Interviewer: What surface of the target does the binder cover?

Designer: The target is a cupin type-2 domain-containing protein from a Gammaproteobacteria bacterium. The binder, an 88-residue minibinder, lays its second and third helices across a patch of strands and loops, where hydrophobic side chains are bordered by charged ones. All structures and outcomes here are computed, and none is measured.

Interviewer: The target sequence is: MGWGYELIWASNEKYCGKIMVFTKKGAKFSMHFHKDKDETWFVNNGVFKLNWIDTKDATLYSQELKEGDSWHNPPCQPHQLVCMSNSGSVSEVSTPDHSDDNYRIVKGDSQKDSKNNPEKK

The starting binder, our first reference, is: SQKEIDEAQKKIFKKIMDIEIDKLKKEVLAKGLNKSQKKRYDNFIKVYNEYSGIFLDNLVEDTKDLERYKEAVQPFLQLMITMLLNVL

Predicted starting complex, target first:
């Protein structure tokens, strides 16, 4: 992926666990939402900017997440992480992960690098 | 030309979304909005105006498959509908 890579360490019909590794300052995945997936993040290391849209007031919010912080992304809540440190990683636990449940609103690094793969975040 | 086809497809789906959103705007405004509802309504208008075009531009670049295009538009439209209903 243009922003880094994912390590999936658990995946079954009930839950998924993965680690997202961001490999450089400014690395970001797309702003997107999930129709069904319910996920929670835990920042292992690094400093991140979280951009998200609250559907209750139609407002884009930005806030910092750093080592030890957690964040819940319920279904249908748009979200994007931007790595603000030279590198960083985030653990994710979620309901089952399906590649067709990612709805991109704004491009991330995977879409900027001439690598034409529409399945990447 | 492929560029002309892409623009026509984008215009068609923009119009489909706009028709649904305009219909719901009319219903929401008919309720009479208090000050905080008006603020949420104005916020929604900004989000829709900014992201609907960006979303469609990105979708045209990501896929030339019309069926996949239609599958992505519906969830985005539903997200917009949810925000607009939350005005009330």
């Amino acid at each position: 992926m243009g922003w880094g890579y994912e390590l999936i360490w658990a995946s079954n019909e009930k839950y998924c666990g993965k680690i997202m590794v961001f490999t450089k300052k400014g690395a970001k995945f797309s702003m997107h939402f999930h129709k069904d997936k319910d996920e929670t993040w835990f920042v292992n290391n690094g400093v991140f900017k979280l951009n998200w849209i609250d559907t209750k007031d139609a407002t884009l919010y930005s806030q910092e997440l750093k080592e030890g912080d957690s964040w819940h992304n319920p279904p249908c809540q748009p979200h994007q992480l931007v790595c603000m440190s030279n590198s960083g990683s985030v653990s994710e636990v979620s309901t089952p992960d399906h590649s067709d449940d990612n709805y991109r609103i704004v491009k991330g690094d995977s879409q900027k690098d001439s690598k034409n793969n529409p399945e990447k975040k | 030309s492929q560029k002309e086809i892409d623009e026509a497809q984008k215009k068609i789906f923009k119009k489909i979304m706009d028709i649904e959103i305009d219909k719901l705007k009319k219903e929401v405004l008919a309720k009479g909005l208090n000050k905080s509802q008006k603020k949420r309504y104005d916020n929604f208008i900004k989000v829709y105006n900014e992201y609907s075009g960006i979303f469609l531009d990105n979708l045209v670049e990501d896929t030339k498959d019309l069926e996949r295009y239609k599958e992505a538009v519906q969830p985005f439209l539903q997200l917009m509908i949810t925000m607009l209903l939350n005005v009330l």

What happens when it takes Y51K and M83Q together?

Designer: Predicted binding is much weaker. In the reference, Y51 on helix 2 lies against target I53, I105 and V106, while M83 on helix 3 meets target I53, T55 and A58. The variant has no reliable placement. Charged and polar groups probably suit this greasy area poorly, but neither mutation can be blamed alone.

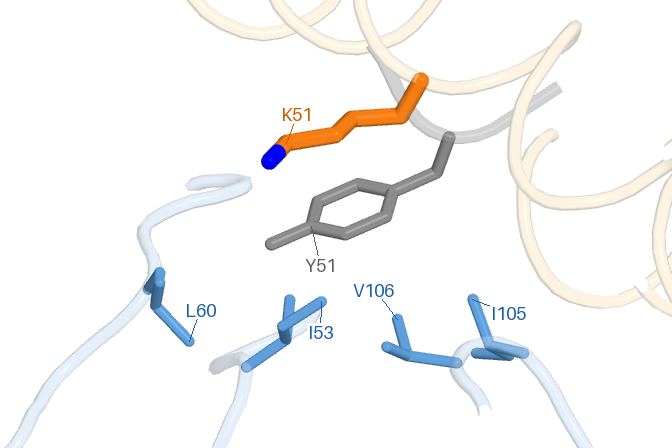
Y51K near target I53, I105 and V106, with the variant laid onto the reference pose, the old side chain gray, the new one orange and target residues blue. Each close-up shows one of several predicted models, with close polar atoms joined by dashes; the discussion ignores those that don't recur across predictions.

Interviewer: And M83H by itself?

Designer: It comes out far behind in the prediction, again without a trustworthy pose. Methionine can bend to fit among target I53, T55 and A58, which a rigid, more polar ring may be unable to do.

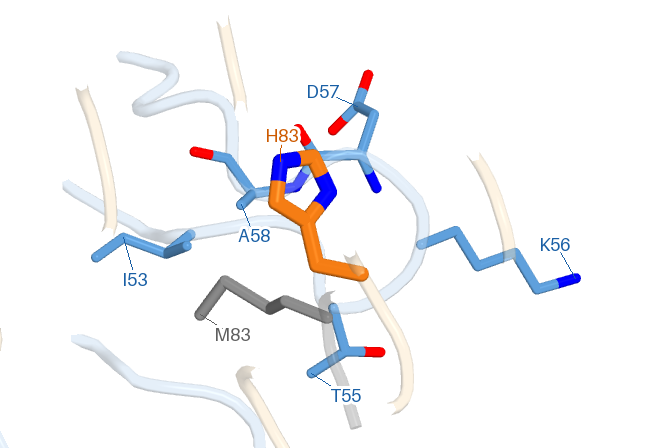
M83H beside target I53, T55 and A58.

Interviewer: What about N86R, near the end of helix 3?

Designer: Predicted binding is weaker. Asparagine hydrogen-bonds to the backbone of target T55 and rests against K56. Arginine still bonds to T55 but loses K56, and binder M83 slips off target I53. A long, positive side chain may be an awkward neighbor for that lysine.

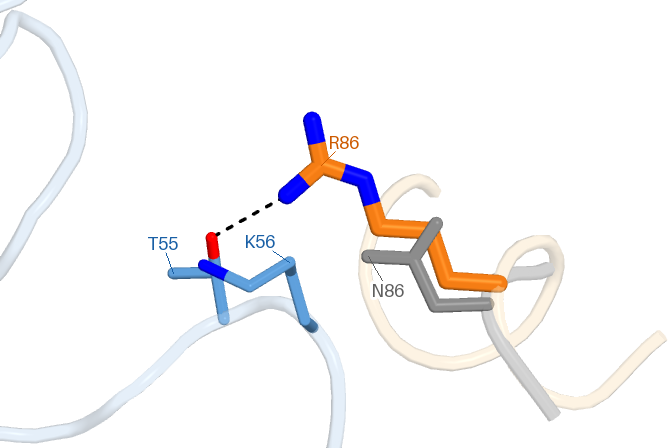
N86R with target T55 and K56.

Interviewer: How does V47Y fare on helix 2?

Designer: It falls far behind in the prediction. Valine sits against target A58, which tyrosine only grazes. Binder Y51 also loses target I53, and binder L79 loses target P78. I infer that the ring is too bulky here and disturbs the seating of both helices.

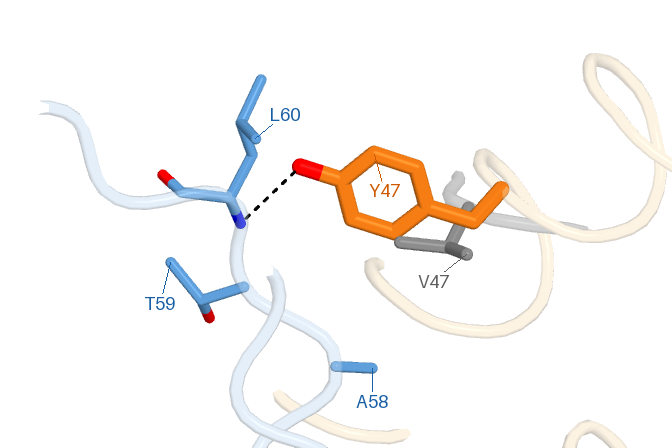
V47Y near target A58, T59 and L60.

Interviewer: What does M83L do?

Designer: It weakens predicted binding. Leucine keeps target T55 and A58 but misses I53, and binder P75 loses target F33. The setback is smaller than with histidine, suggesting that hydrophobic character helps but methionine's length and flexibility matter too.

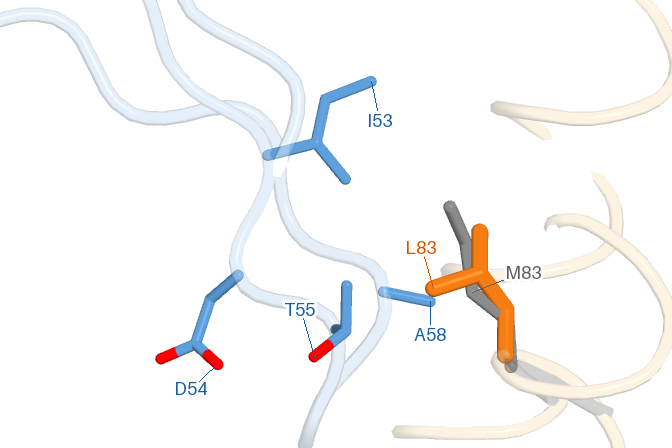
M83L beside target I53, T55 and A58.

Interviewer: And N43M?

Designer: Predicted binding is much weaker. N43, on helix 2, touches target A58 and hydrogen-bonds to T59 and the backbone of D57. Methionine still touches A58 and T59, but those bonds disappear. This spot seems to need a polar partner for the target's polar groups.

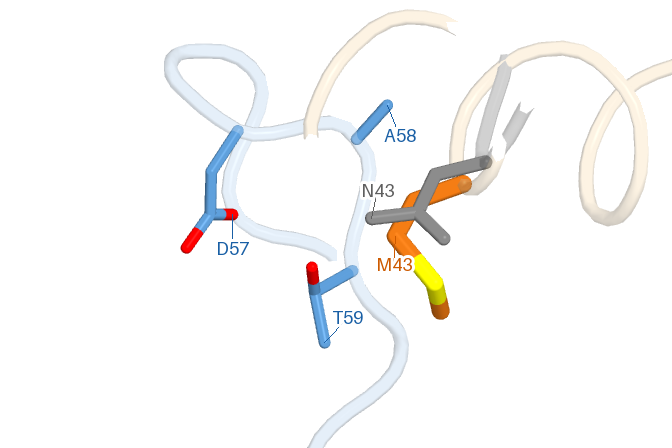
N43M with target D57, A58 and T59.

Interviewer: What about R40M, a turn earlier?

Designer: That variant comes out behind in the prediction. Both side chains lie against target D57, though binder M83 loses target I53. Arginine's positive charge may be useful near the aspartate, even without a modelled salt bridge.

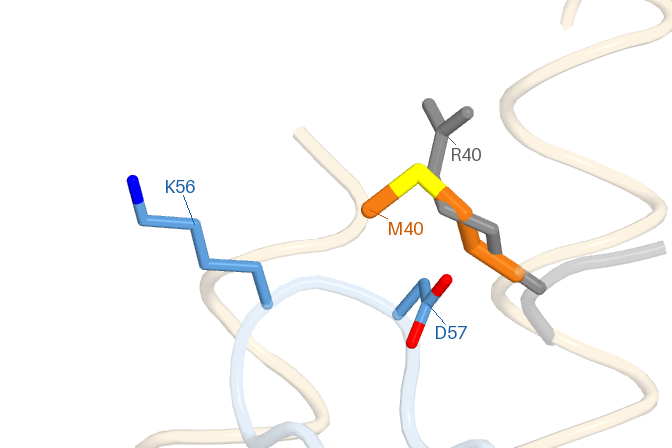
R40M near target K56 and D57.

Interviewer: How do E61L and L79H do together?

Designer: Predicted binding is far weaker. In the reference, E61 on helix 2 forms a salt bridge with target K107, and L79 on helix 3 nestles against target F33, C76 and P78. The variant cannot be placed with confidence. Removing the charge pair and adding polarity to a hydrophobic patch could both contribute.

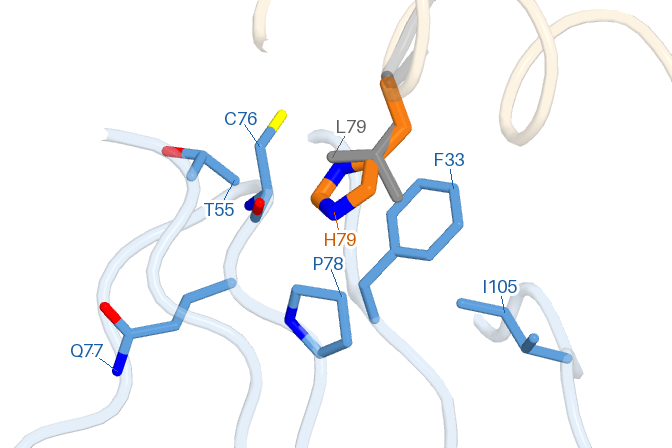
L79H near target F33, C76 and P78, with the variant laid onto the reference pose.

Interviewer: And the binder's F55L?

Designer: It lands far behind in the prediction. Phenylalanine and leucine alike only brush target R104 and I105, so the contacts don't explain it. The ring might support the binder's own fold, but that is a guess.

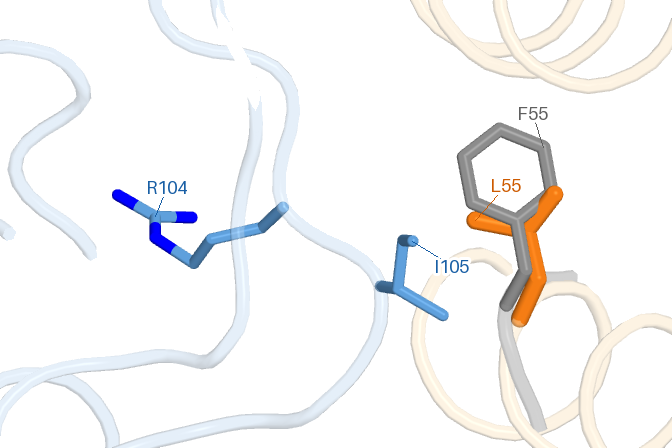
F55L near target R104 and I105.

Interviewer: What comes of R40N with F76L?

Designer: Much weaker predicted binding. Asparagine stays against target D57 but lacks arginine's charge. On helix 3, F76 rests against target I105, whereas leucine merely skims F33. Binder F55 gains target Y103, R104 and I105, while binder M83 loses target I53. The interface seems to rearrange without benefit, and I can't separate the mutations' effects.

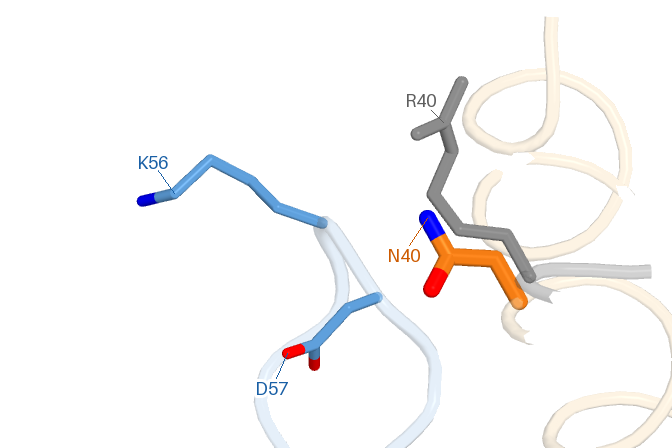
R40N near target K56 and D57.

Interviewer: What about E61F?

Designer: Predicted binding is weaker. The salt bridge to target K107 goes, and phenylalanine finds no lasting contact to replace it. That suggests the charge is what this position contributes.

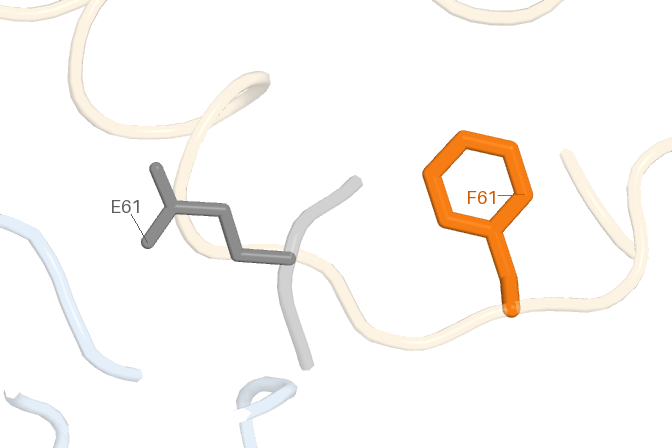
E61F with the old binder laid onto the new pose and no target residue close enough to be drawn.

Interviewer: And V47I?

Designer: It comes out ahead in the prediction and becomes the reference. Isoleucine meets target A58 as valine does, and its extra carbon may fill the space better without tyrosine's bulk. Binder M83 loses target I53 here too, so that loss alone is unlikely to explain the earlier setbacks.

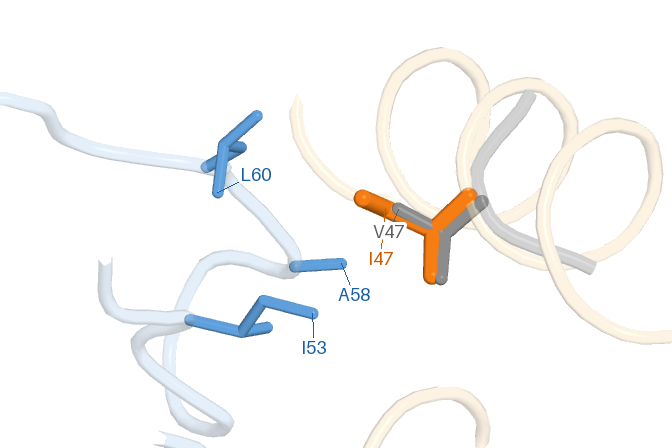
V47I near target I53, A58 and L60.

Interviewer: With I47 in place, what do Y51H and L79N do?

Designer: They leave the variant far behind in the prediction. In this reference, Y51 covers target I53, I105 and V106, and L79 touches target F33. No dependable pose emerges after the change. Both replacements are smaller and more polar, probably a poor match for those hydrophobic partners, though either could be responsible.

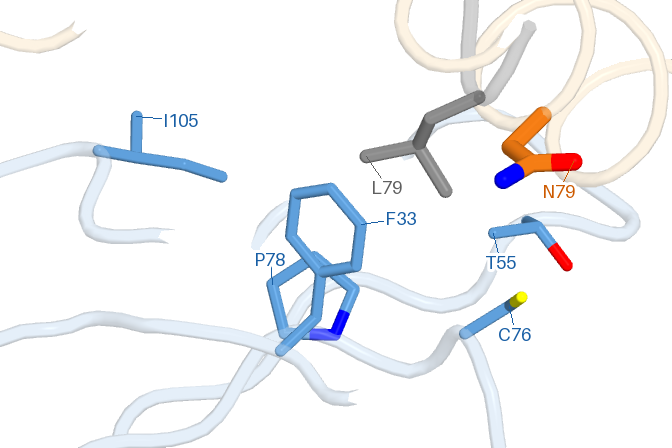
L79N near target F33, C76 and P78, with the variant laid onto the reference pose.

Interviewer: How does P75V fare?

Designer: Predicted binding is stronger, and the mutation is carried forward. Valine keeps proline's contacts with target F33 and Y103 and adds K35. Binder R68 now hydrogen-bonds to the backbone of target D100, and binder E71 both touches and hydrogen-bonds to target Y103, although binder F76 loses target I105. Proline cannot donate a backbone hydrogen bond, so replacing it may let helix 3 settle more closely along the target.

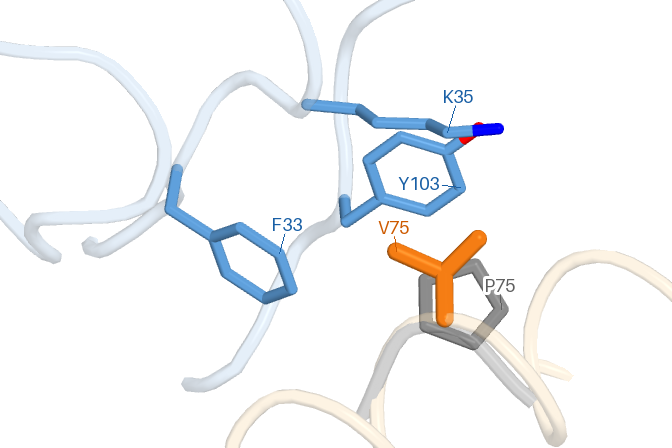
P75V with target F33, K35 and Y103.

Interviewer: What about adding S52T and N58T?

Designer: The pair comes out ahead in the prediction and gives us a new reference. Neither serine nor threonine at 52 holds a target contact. At binder position 58, threonine keeps the hydrogen bond to the backbone of target I105 and the contact with K107, and adds R104. Binder I54 gains target V106, and binder F55 and F76 gain target I105. Threonine's methyl group may improve the fit, but either mutation could be behind the gain.

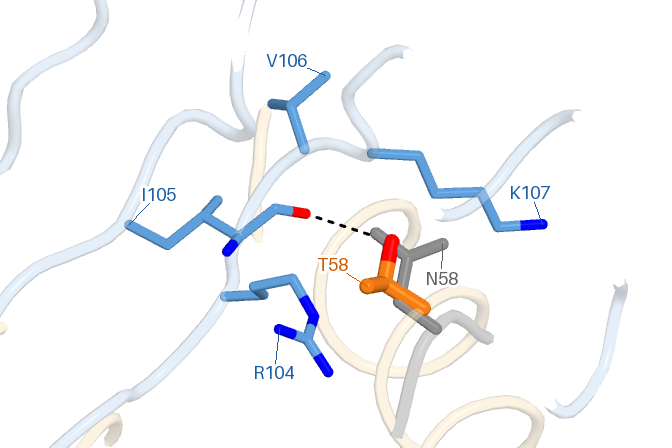
N58T with target R104, I105, V106 and K107.

Interviewer: And E61D?

Designer: Predicted binding is essentially unchanged, so the reference keeps E61. Aspartate preserves the salt bridge with target K107 and also lies against it. Together with E61F, this suggests that charge matters more than length.

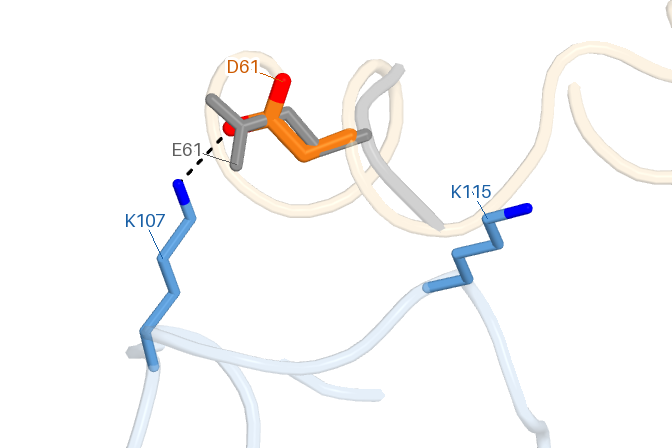
E61D near target K107 and K115.

Interviewer: Which design is best overall?

Designer: The one carrying V47I, S52T, N58T and P75V. It has a confidently modelled interface and comes out far ahead of the start in the prediction. Its sequence is: SQKEIDEAQKKIFKKIMDIEIDKLKKEVLAKGLNKSQKKRYDNFIKIYNEYTGIFLDTLVEDTKDLERYKEAVQVFLQLMITMLLNVL

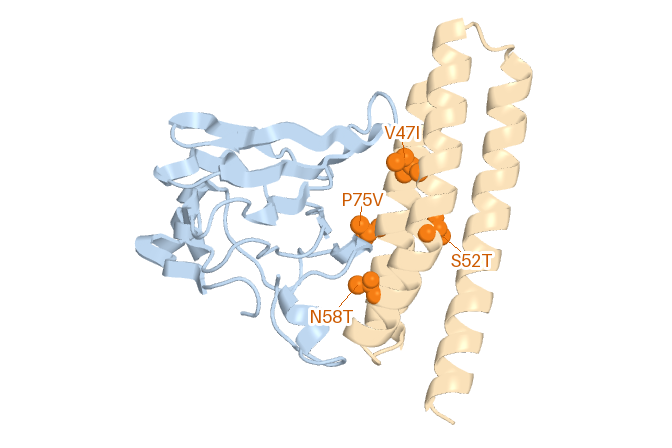
The final complex, with the target pale blue, the binder pale orange and the side chains that differ from the start as orange spheres.

Interviewer: What does this target want from a binder?

Designer: The predictions favor a closely fitted hydrophobic center. That means isoleucine at binder position 47 against target A58, flexible methionine at 83 by target T55 and A58, and valine rather than proline at 75 against target F33 and Y103. They favor keeping phenylalanine at 55, and the binder's Y51, F76 and L79 also look worth keeping, though those only change in paired mutations.

Around that center, they favor matched polar groups: asparagines at binder positions 43 and 86 for hydrogen bonds along the target's stretch from T55 to T59, arginine at 40 near target D57, and an acid at 61 facing target K107. Threonine at 58, which bonds to the backbone of target I105, is favored together with threonine at 52. What they disfavor is a bulky ring at 47, polar or charged replacements in the hydrophobic center, and greasy side chains in place of a hydrogen bond or salt bridge.